Side-chain swaps in a minibinder against a Paenibacillus protein

The target is a polymerase nucleotidyl transferase domain-containing protein from Paenibacillus, possibly a single domain of it.

Target sequence: MRSLKVADITTLSNNEKQAIILLKERLEQNFKLVKLIMFGSKARGDHNEHSDVDLMVLVEDPKTTEIREKLSELQFDVIMEQDAPLMSTIENYKNWLEEKDISLPFKDNIESEGVEIEI

Starting binder: MKKKKKQTMWTSQRYSDEPLDPEEIERGVERAAEKAKRRVAERFGVPPEEVKSYIIRVSPDGNLLMRVEFEN

Modelled complex:
Amino acid sequence: MRSLKVADITTLSNNEKQAIILLKERLEQNFKLVKLIMFGSKARGDHNEHSDVDLMVLVEDPKTTEIREKLSELQFDVIMEQDAPLMSTIENYKNWLEEKDISLPFKDNIESEGVEIEI
Amino acid sequence: MKKKKKQTMWTSQRYSDEPLDPEEIERGVERAAEKAKRRVAERFGVPPEEVKSYIIRVSPDGNLLMRVEFEN
């Protein structure tokens, strides 16, 4: 999986780039962030004008209802501030590595097509 | 009132905290869509009934991505 700075990701609009930068900052302030991975059509390059920006958020924090609620509120704020179509999913990094409660086709897809956002 | 401008933008809303039950998804999505409209209306100071919304994506992880339209 390749790693890029947000500025170097050519499939992203300016709003989308600013939104990812802002979201990353807030994730770092609220979670023990390990990796941020863009996947889906924006990562593959087969997107259209209606495509969202799919993000996988890997954290050391346990995956709980509270963590998912917090992510959703951070995402709402960033989407509204930047007018960008972010769609984020959060997973515990140890569970991700060990494939505990993780869809294997989903993980394989992200590992194959994903772009890691440089922290 | 003199310079009302049509606004179109992205928003999101959580529709489920729990593992998805297919029969519950539609109701959760409907409630969440209405909640998102109210949140947008409050943020921009417009009546909620004047906010139009379109669901763009329903994620398995319990979130909606929506476009909203209104004038302010």

All structures here are computer models, and every effect on binding is predicted from them rather than measured.

The first variant combines S12I and G62E in the binder and is expected to hurt binding relative to the starting design, which remains the template. I12 settles against the target's Q75, F76 and I79, which serine only grazes, and E62 forms a salt bridge with the target's R68. These gains do not explain the result, though the binder's R14 does lose its hydrogen bond to the target's S72.

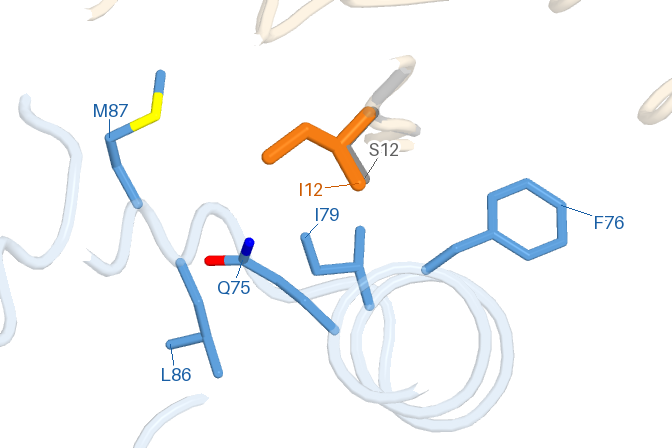
S12I near the target's Q75, F76 and I79, with the old side chain gray, the new one orange and target residues blue. The close-ups each come from a single predicted structure, whose polar contacts are dashed; the text goes by what most predictions agree on, which may be fewer bonds.

R39K, in the binder's first helix, is predicted to hurt. Lysine still rests on the target's F76 but lacks arginine's salt bridge to E73. That is the only visible difference, although it need not be the cause.

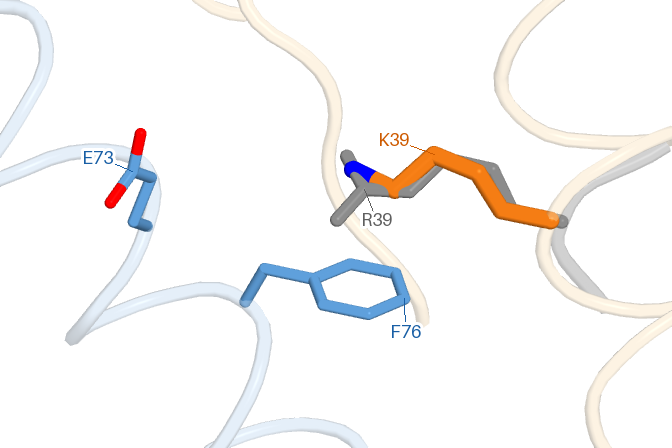
R39K beside the target's E73 and F76.

With R57N, on the second strand, the expected effect is to hurt binding. Arginine pairs with the target's D52 and D54, whereas the shorter, neutral asparagine offers only a hydrogen bond to D52. Packing on the target's M87 survives, so the cost probably lies in leaving the acidic pair without a positive partner.

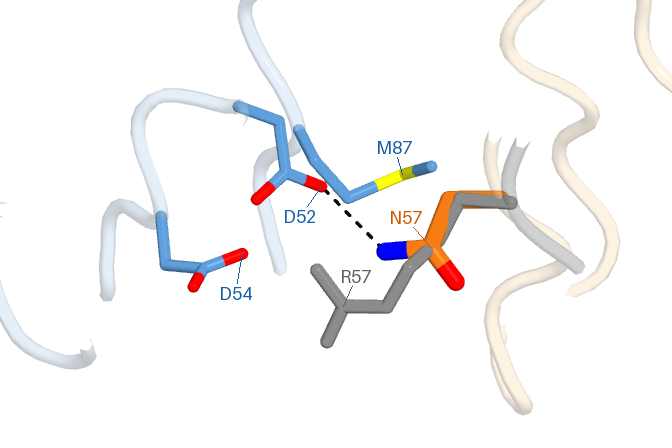
R57N with the target's D52, D54 and M87.

Together, E18D and R67G are expected to hurt. The loop swap at 18 gives up only a faint contact with the target's R68, but glycine on the third strand removes a salt bridge to the target's D83. The binder's W10 also loses its backbone hydrogen bond to D83, and bonding to the target's S72 thins out. Glycine may loosen the strand, though its effect is not isolated.

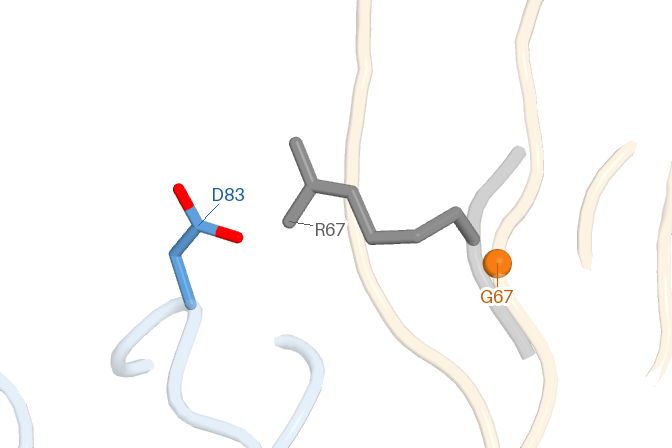
R67G near the target's D83.

Pairing W10V with R57K is likewise predicted to hurt. V10 keeps the backbone bond to the target's D83 and packs on I79, A84 and P85, while K57 retains the bridges to the target's D52 and D54. These contacts hardly account for the decline. Elsewhere, the binder's R14 and L65 let go of a hydrogen bond to the target's S72 and packing on D52, respectively.

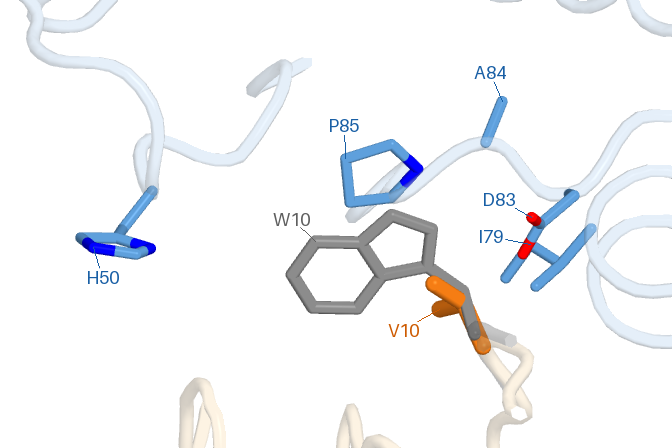
W10V among the target's I79, D83, A84 and P85.

S12Q and R14M, both on the first strand, are expected to hurt. Q12 gains a hydrogen bond to the target's S72 and packs on Q75 and I79. M14 removes a positive charge from beside the target's R68, but cannot keep arginine's bond to S72, and the binder's N63 loses its own. Any relief of charge repulsion appears too small to compensate.

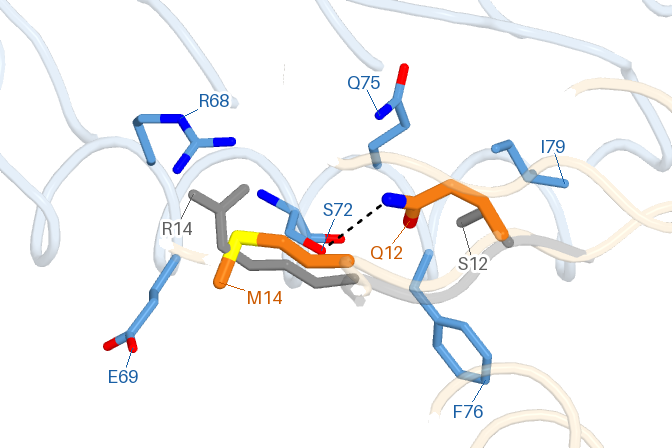
R14M and S12Q along the target's R68, E69, S72, Q75 and I79.

On its own, N63H is predicted to hurt. Histidine preserves the third strand's hydrogen bond to the target's S72 and adds packing there, but the binder's R14 loses its bond to that serine. The rigid ring may disturb this shared site.

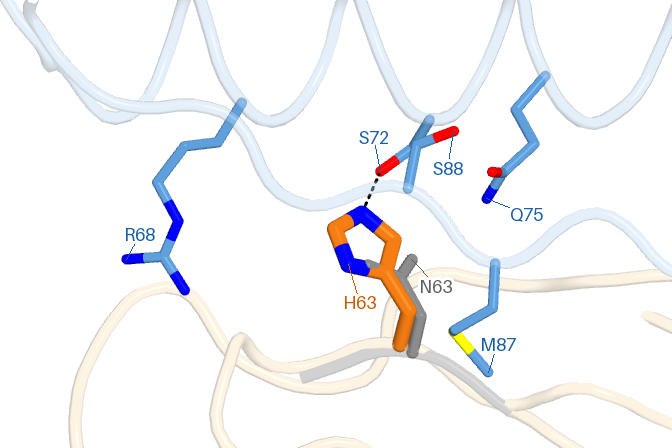
N63H near the target's R68, S72 and Q75.

M9R is expected to help, and the variant becomes the template. Methionine on the first strand simply lies against the target's M80. Arginine instead hydrogen-bonds to the backbone of M80 and packs on D83. A long, positive donor plausibly suits this spot, where a target helix ends and an acidic loop begins.

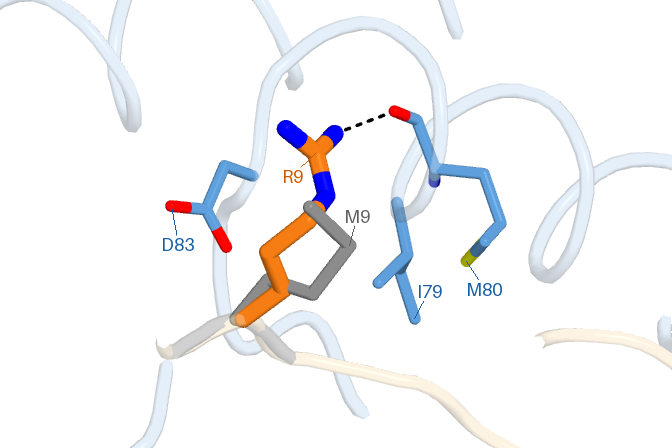
M9R with the target's I79, M80 and D83.

R39Y should neither help nor hurt predicted binding, and is not adopted. Tyrosine keeps the packing on the target's F76, while the E73 salt bridge and some packing elsewhere disappear. The bridge is thus apparently dispensable, perhaps because an aromatic ring serves F76 better than lysine does.

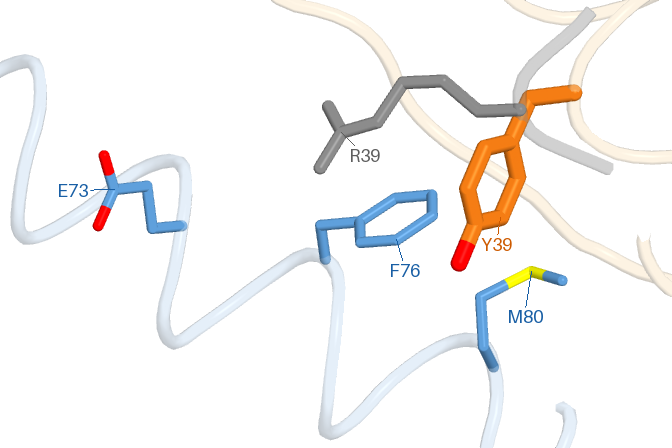
R39Y beside the target's E73, F76 and M80.

The combination of S12F and R14N is expected to hurt greatly. F12 spreads over the target's S72, Q75, I79 and M87, but N14 scarcely reaches S72 and forfeits the salt bridge that R14 makes to the target's E69 in this template. Either crowding at 12 or shortening at 14 could be responsible.

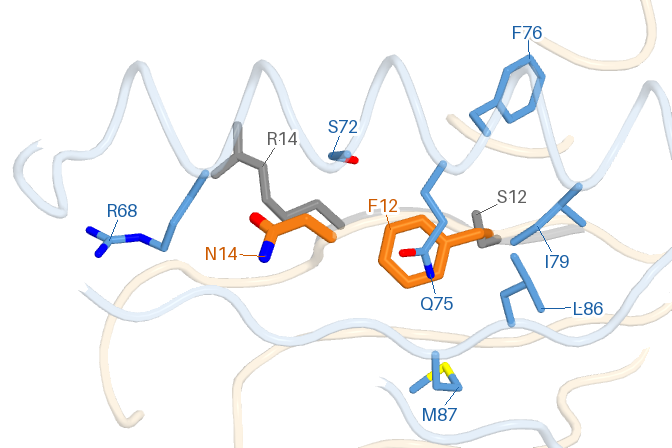
S12F and R14N near the target's S72, Q75, I79 and M87.

S59N leaves predicted binding about where it was, and the template stays. Asparagine on the second strand turns a glancing contact with the target's M87 into steady packing, seemingly too small a gain to matter.

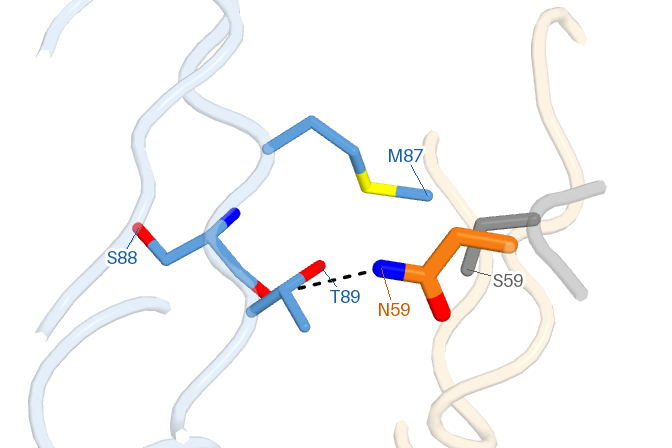
S59N near the target's M87, S88 and T89.

D17F with R43Y is expected to help, and both swaps enter the template. In the binder's loop, F17 keeps the backbone bond to the target's R68 and extends its packing from T65 to R68 and E69. The ring can cover the nonpolar stems of these side chains, and it removes a negative charge from near E69. Y43, in the helix, packs on the target's M80 as arginine does, and the binder's R9 gains a salt bridge to D83. The contacts change more at 17, but the credit cannot be divided.

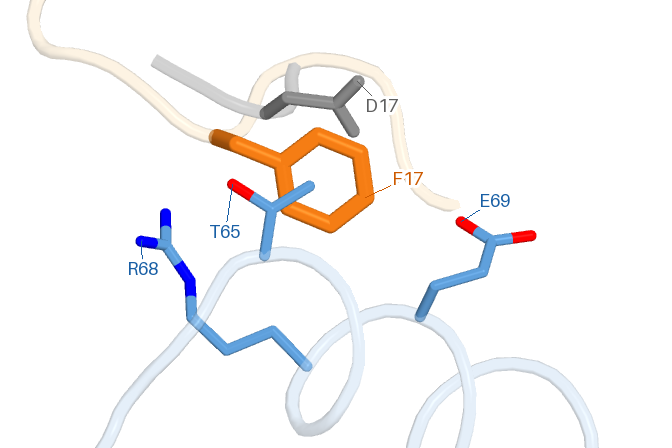
D17F with the target's T65, R68 and E69.

For R9Q with E71Y, the prediction is that binding is badly hurt. The variant has no reliable bound arrangement, so its contacts cannot be read. Glutamine cannot retain R9's salt bridge to the target's D83, while E71 has no steady contact to lose, and this pair alone does not show which swap matters.

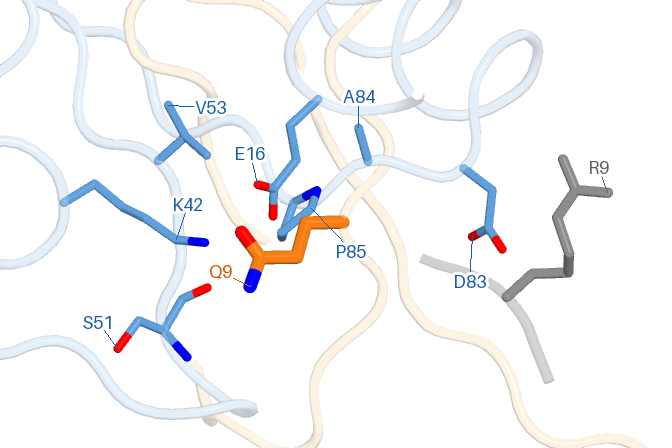
R9Q in the variant overlaid on the template's pose, with target residues including D83, A84 and P85.

W10M and D61T are expected to hurt severely, and the model cannot place this binder with confidence. In the template, W10 covers the target's D83, A84 and P85, and the loop residue D61 hydrogen-bonds to the target's T89. Altering both may unsettle two separate footholds.

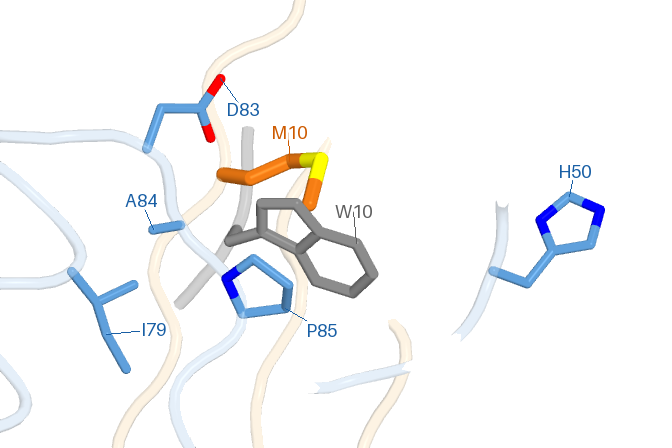
W10M in the variant overlaid on the template's pose, near the target's D83, A84 and P85.

W10R together with R39I is also predicted to hurt a great deal, again without a dependable complex. Arginine replaces the broad ring on the target's A84 and P85, and isoleucine cannot bridge to the target's E73. Since R39Y does without that bridge, suspicion falls on losing tryptophan, though the branched isoleucine could contribute.

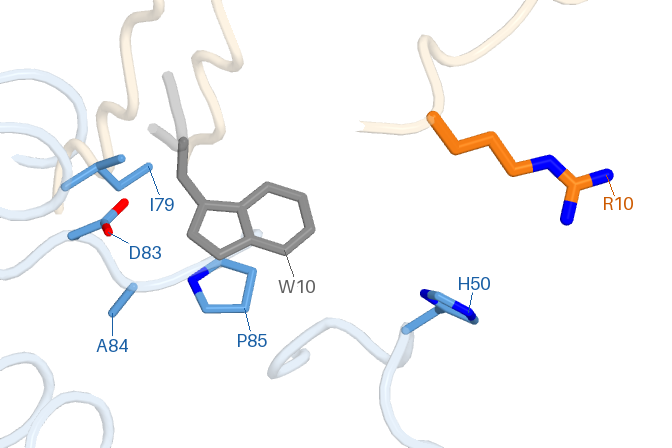
W10R in the variant overlaid on the template's pose, near the target's I79, D83, A84 and P85.

The adjacent swaps N63M and L64A are expected to help, and they define the new template. By now N63 only packs on the target's M87, whereas methionine spans both S72 and M87. A64 gives up a marginal contact with M87. The binder's D61 trades its hydrogen bond to the target's T89 for a backbone bond and salt bridge to R68. Flexible methionine may fit better than histidine, but the smaller residue at 64 could also permit this shift.

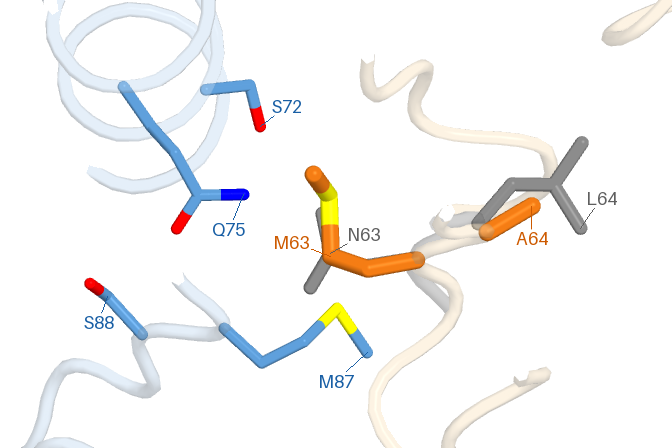
N63M and L64A near the target's S72, Q75 and M87.

R9Q with N72Q is expected to make little difference and is not carried forward. Q9 loses the salt bridge to the target's D83 but hydrogen-bonds to the backbone of I79 and M80. The binder's position 72 makes no steady contact either way. Backbone bonding therefore seems sufficient at 9, and the earlier R9Q result may reflect E71Y or the different template.

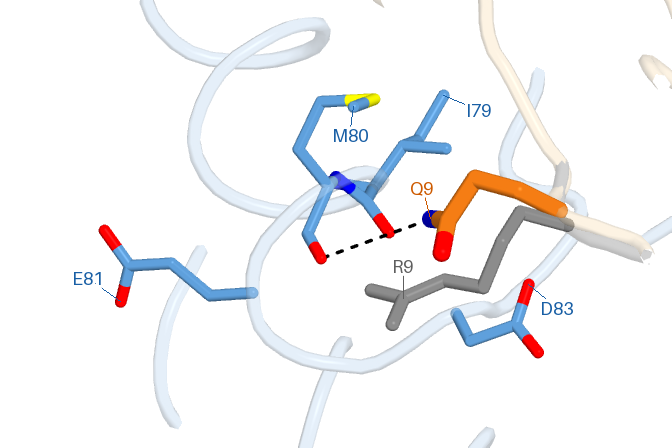
R9Q with the target's I79, M80 and D83.

Neither help nor harm is predicted for T11A with S59N, so the template stands. A11, like threonine, only brushes the target, while N59 packs on the target's M87 and bonds to the backbone of S88. The binder's F44 loses its packing on the target's M80, possibly offsetting these gains.

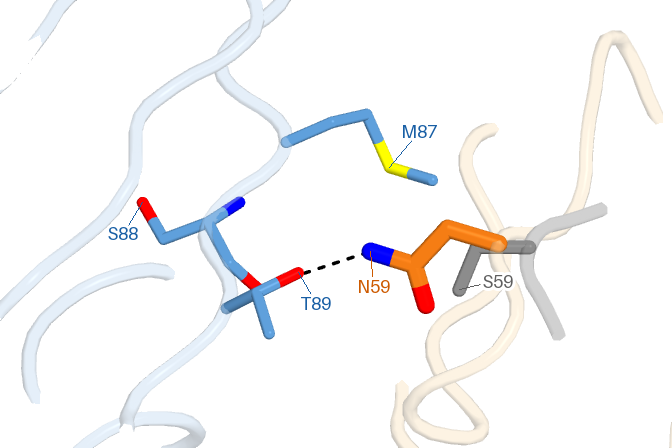
S59N beside the target's M87 and S88.

T11D with R57K is expected to hurt substantially. K57 preserves the bridges to the target's D52 and D54, but D11 presses a negative charge against the target's nonpolar F76. The binder's R9 also loses its backbone bond to the target's M80 and its bridge to D83. The misplaced charge is a plausible cause, although lysine is never tested alone.

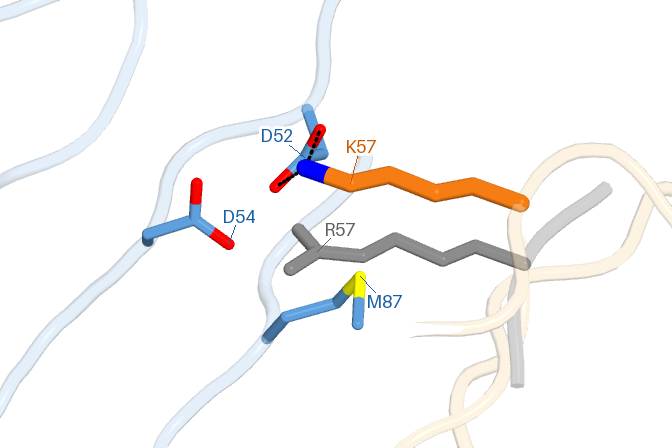
R57K with the target's D52, D54 and M87.

The best design overall carries M9R, D17F, R43Y, N63M and L64A. It has a confidently modelled interface and is predicted to bind far better than the starting design.

Final binder: MKKKKKQTRWTSQRYSFEPLDPEEIERGVERAAEKAKRRVAEYFGVPPEEVKSYIIRVSPDGMALMRVEFEN

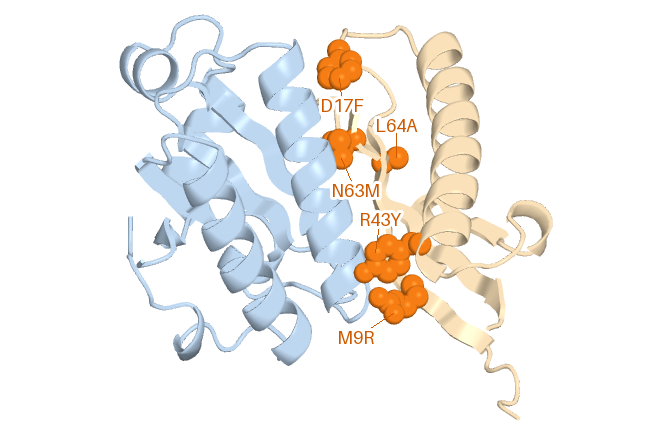
The final complex, with the target pale blue, the binder pale orange and side chains changed from the start as orange spheres.

The predictions favor a binder with arginine at 57 facing the target's D52 and D54, tryptophan at 10 over A84 and P85, and a long hydrogen-bond donor at 9 for the backbone of M80. Binder positions 40, 43 and 44 cover the target's M80 with nonpolar or aromatic side chains, while 39 takes arginine or tyrosine against F76. Along the target's T65 to S72, the favored arrangement has an aromatic ring at 17, arginine at 14 and aspartate at 61. Methionine at 63, with alanine at 64 and leucine at 65, completes the packing around the target's M87.

The predictions argue against lysine at binder position 39, asparagine at 57 and histidine at 63. Less certainly, because the swaps come in pairs, they discourage replacing the binder's W10 or R14, enlarging S12, or placing an acid at 11 or glycine at 67.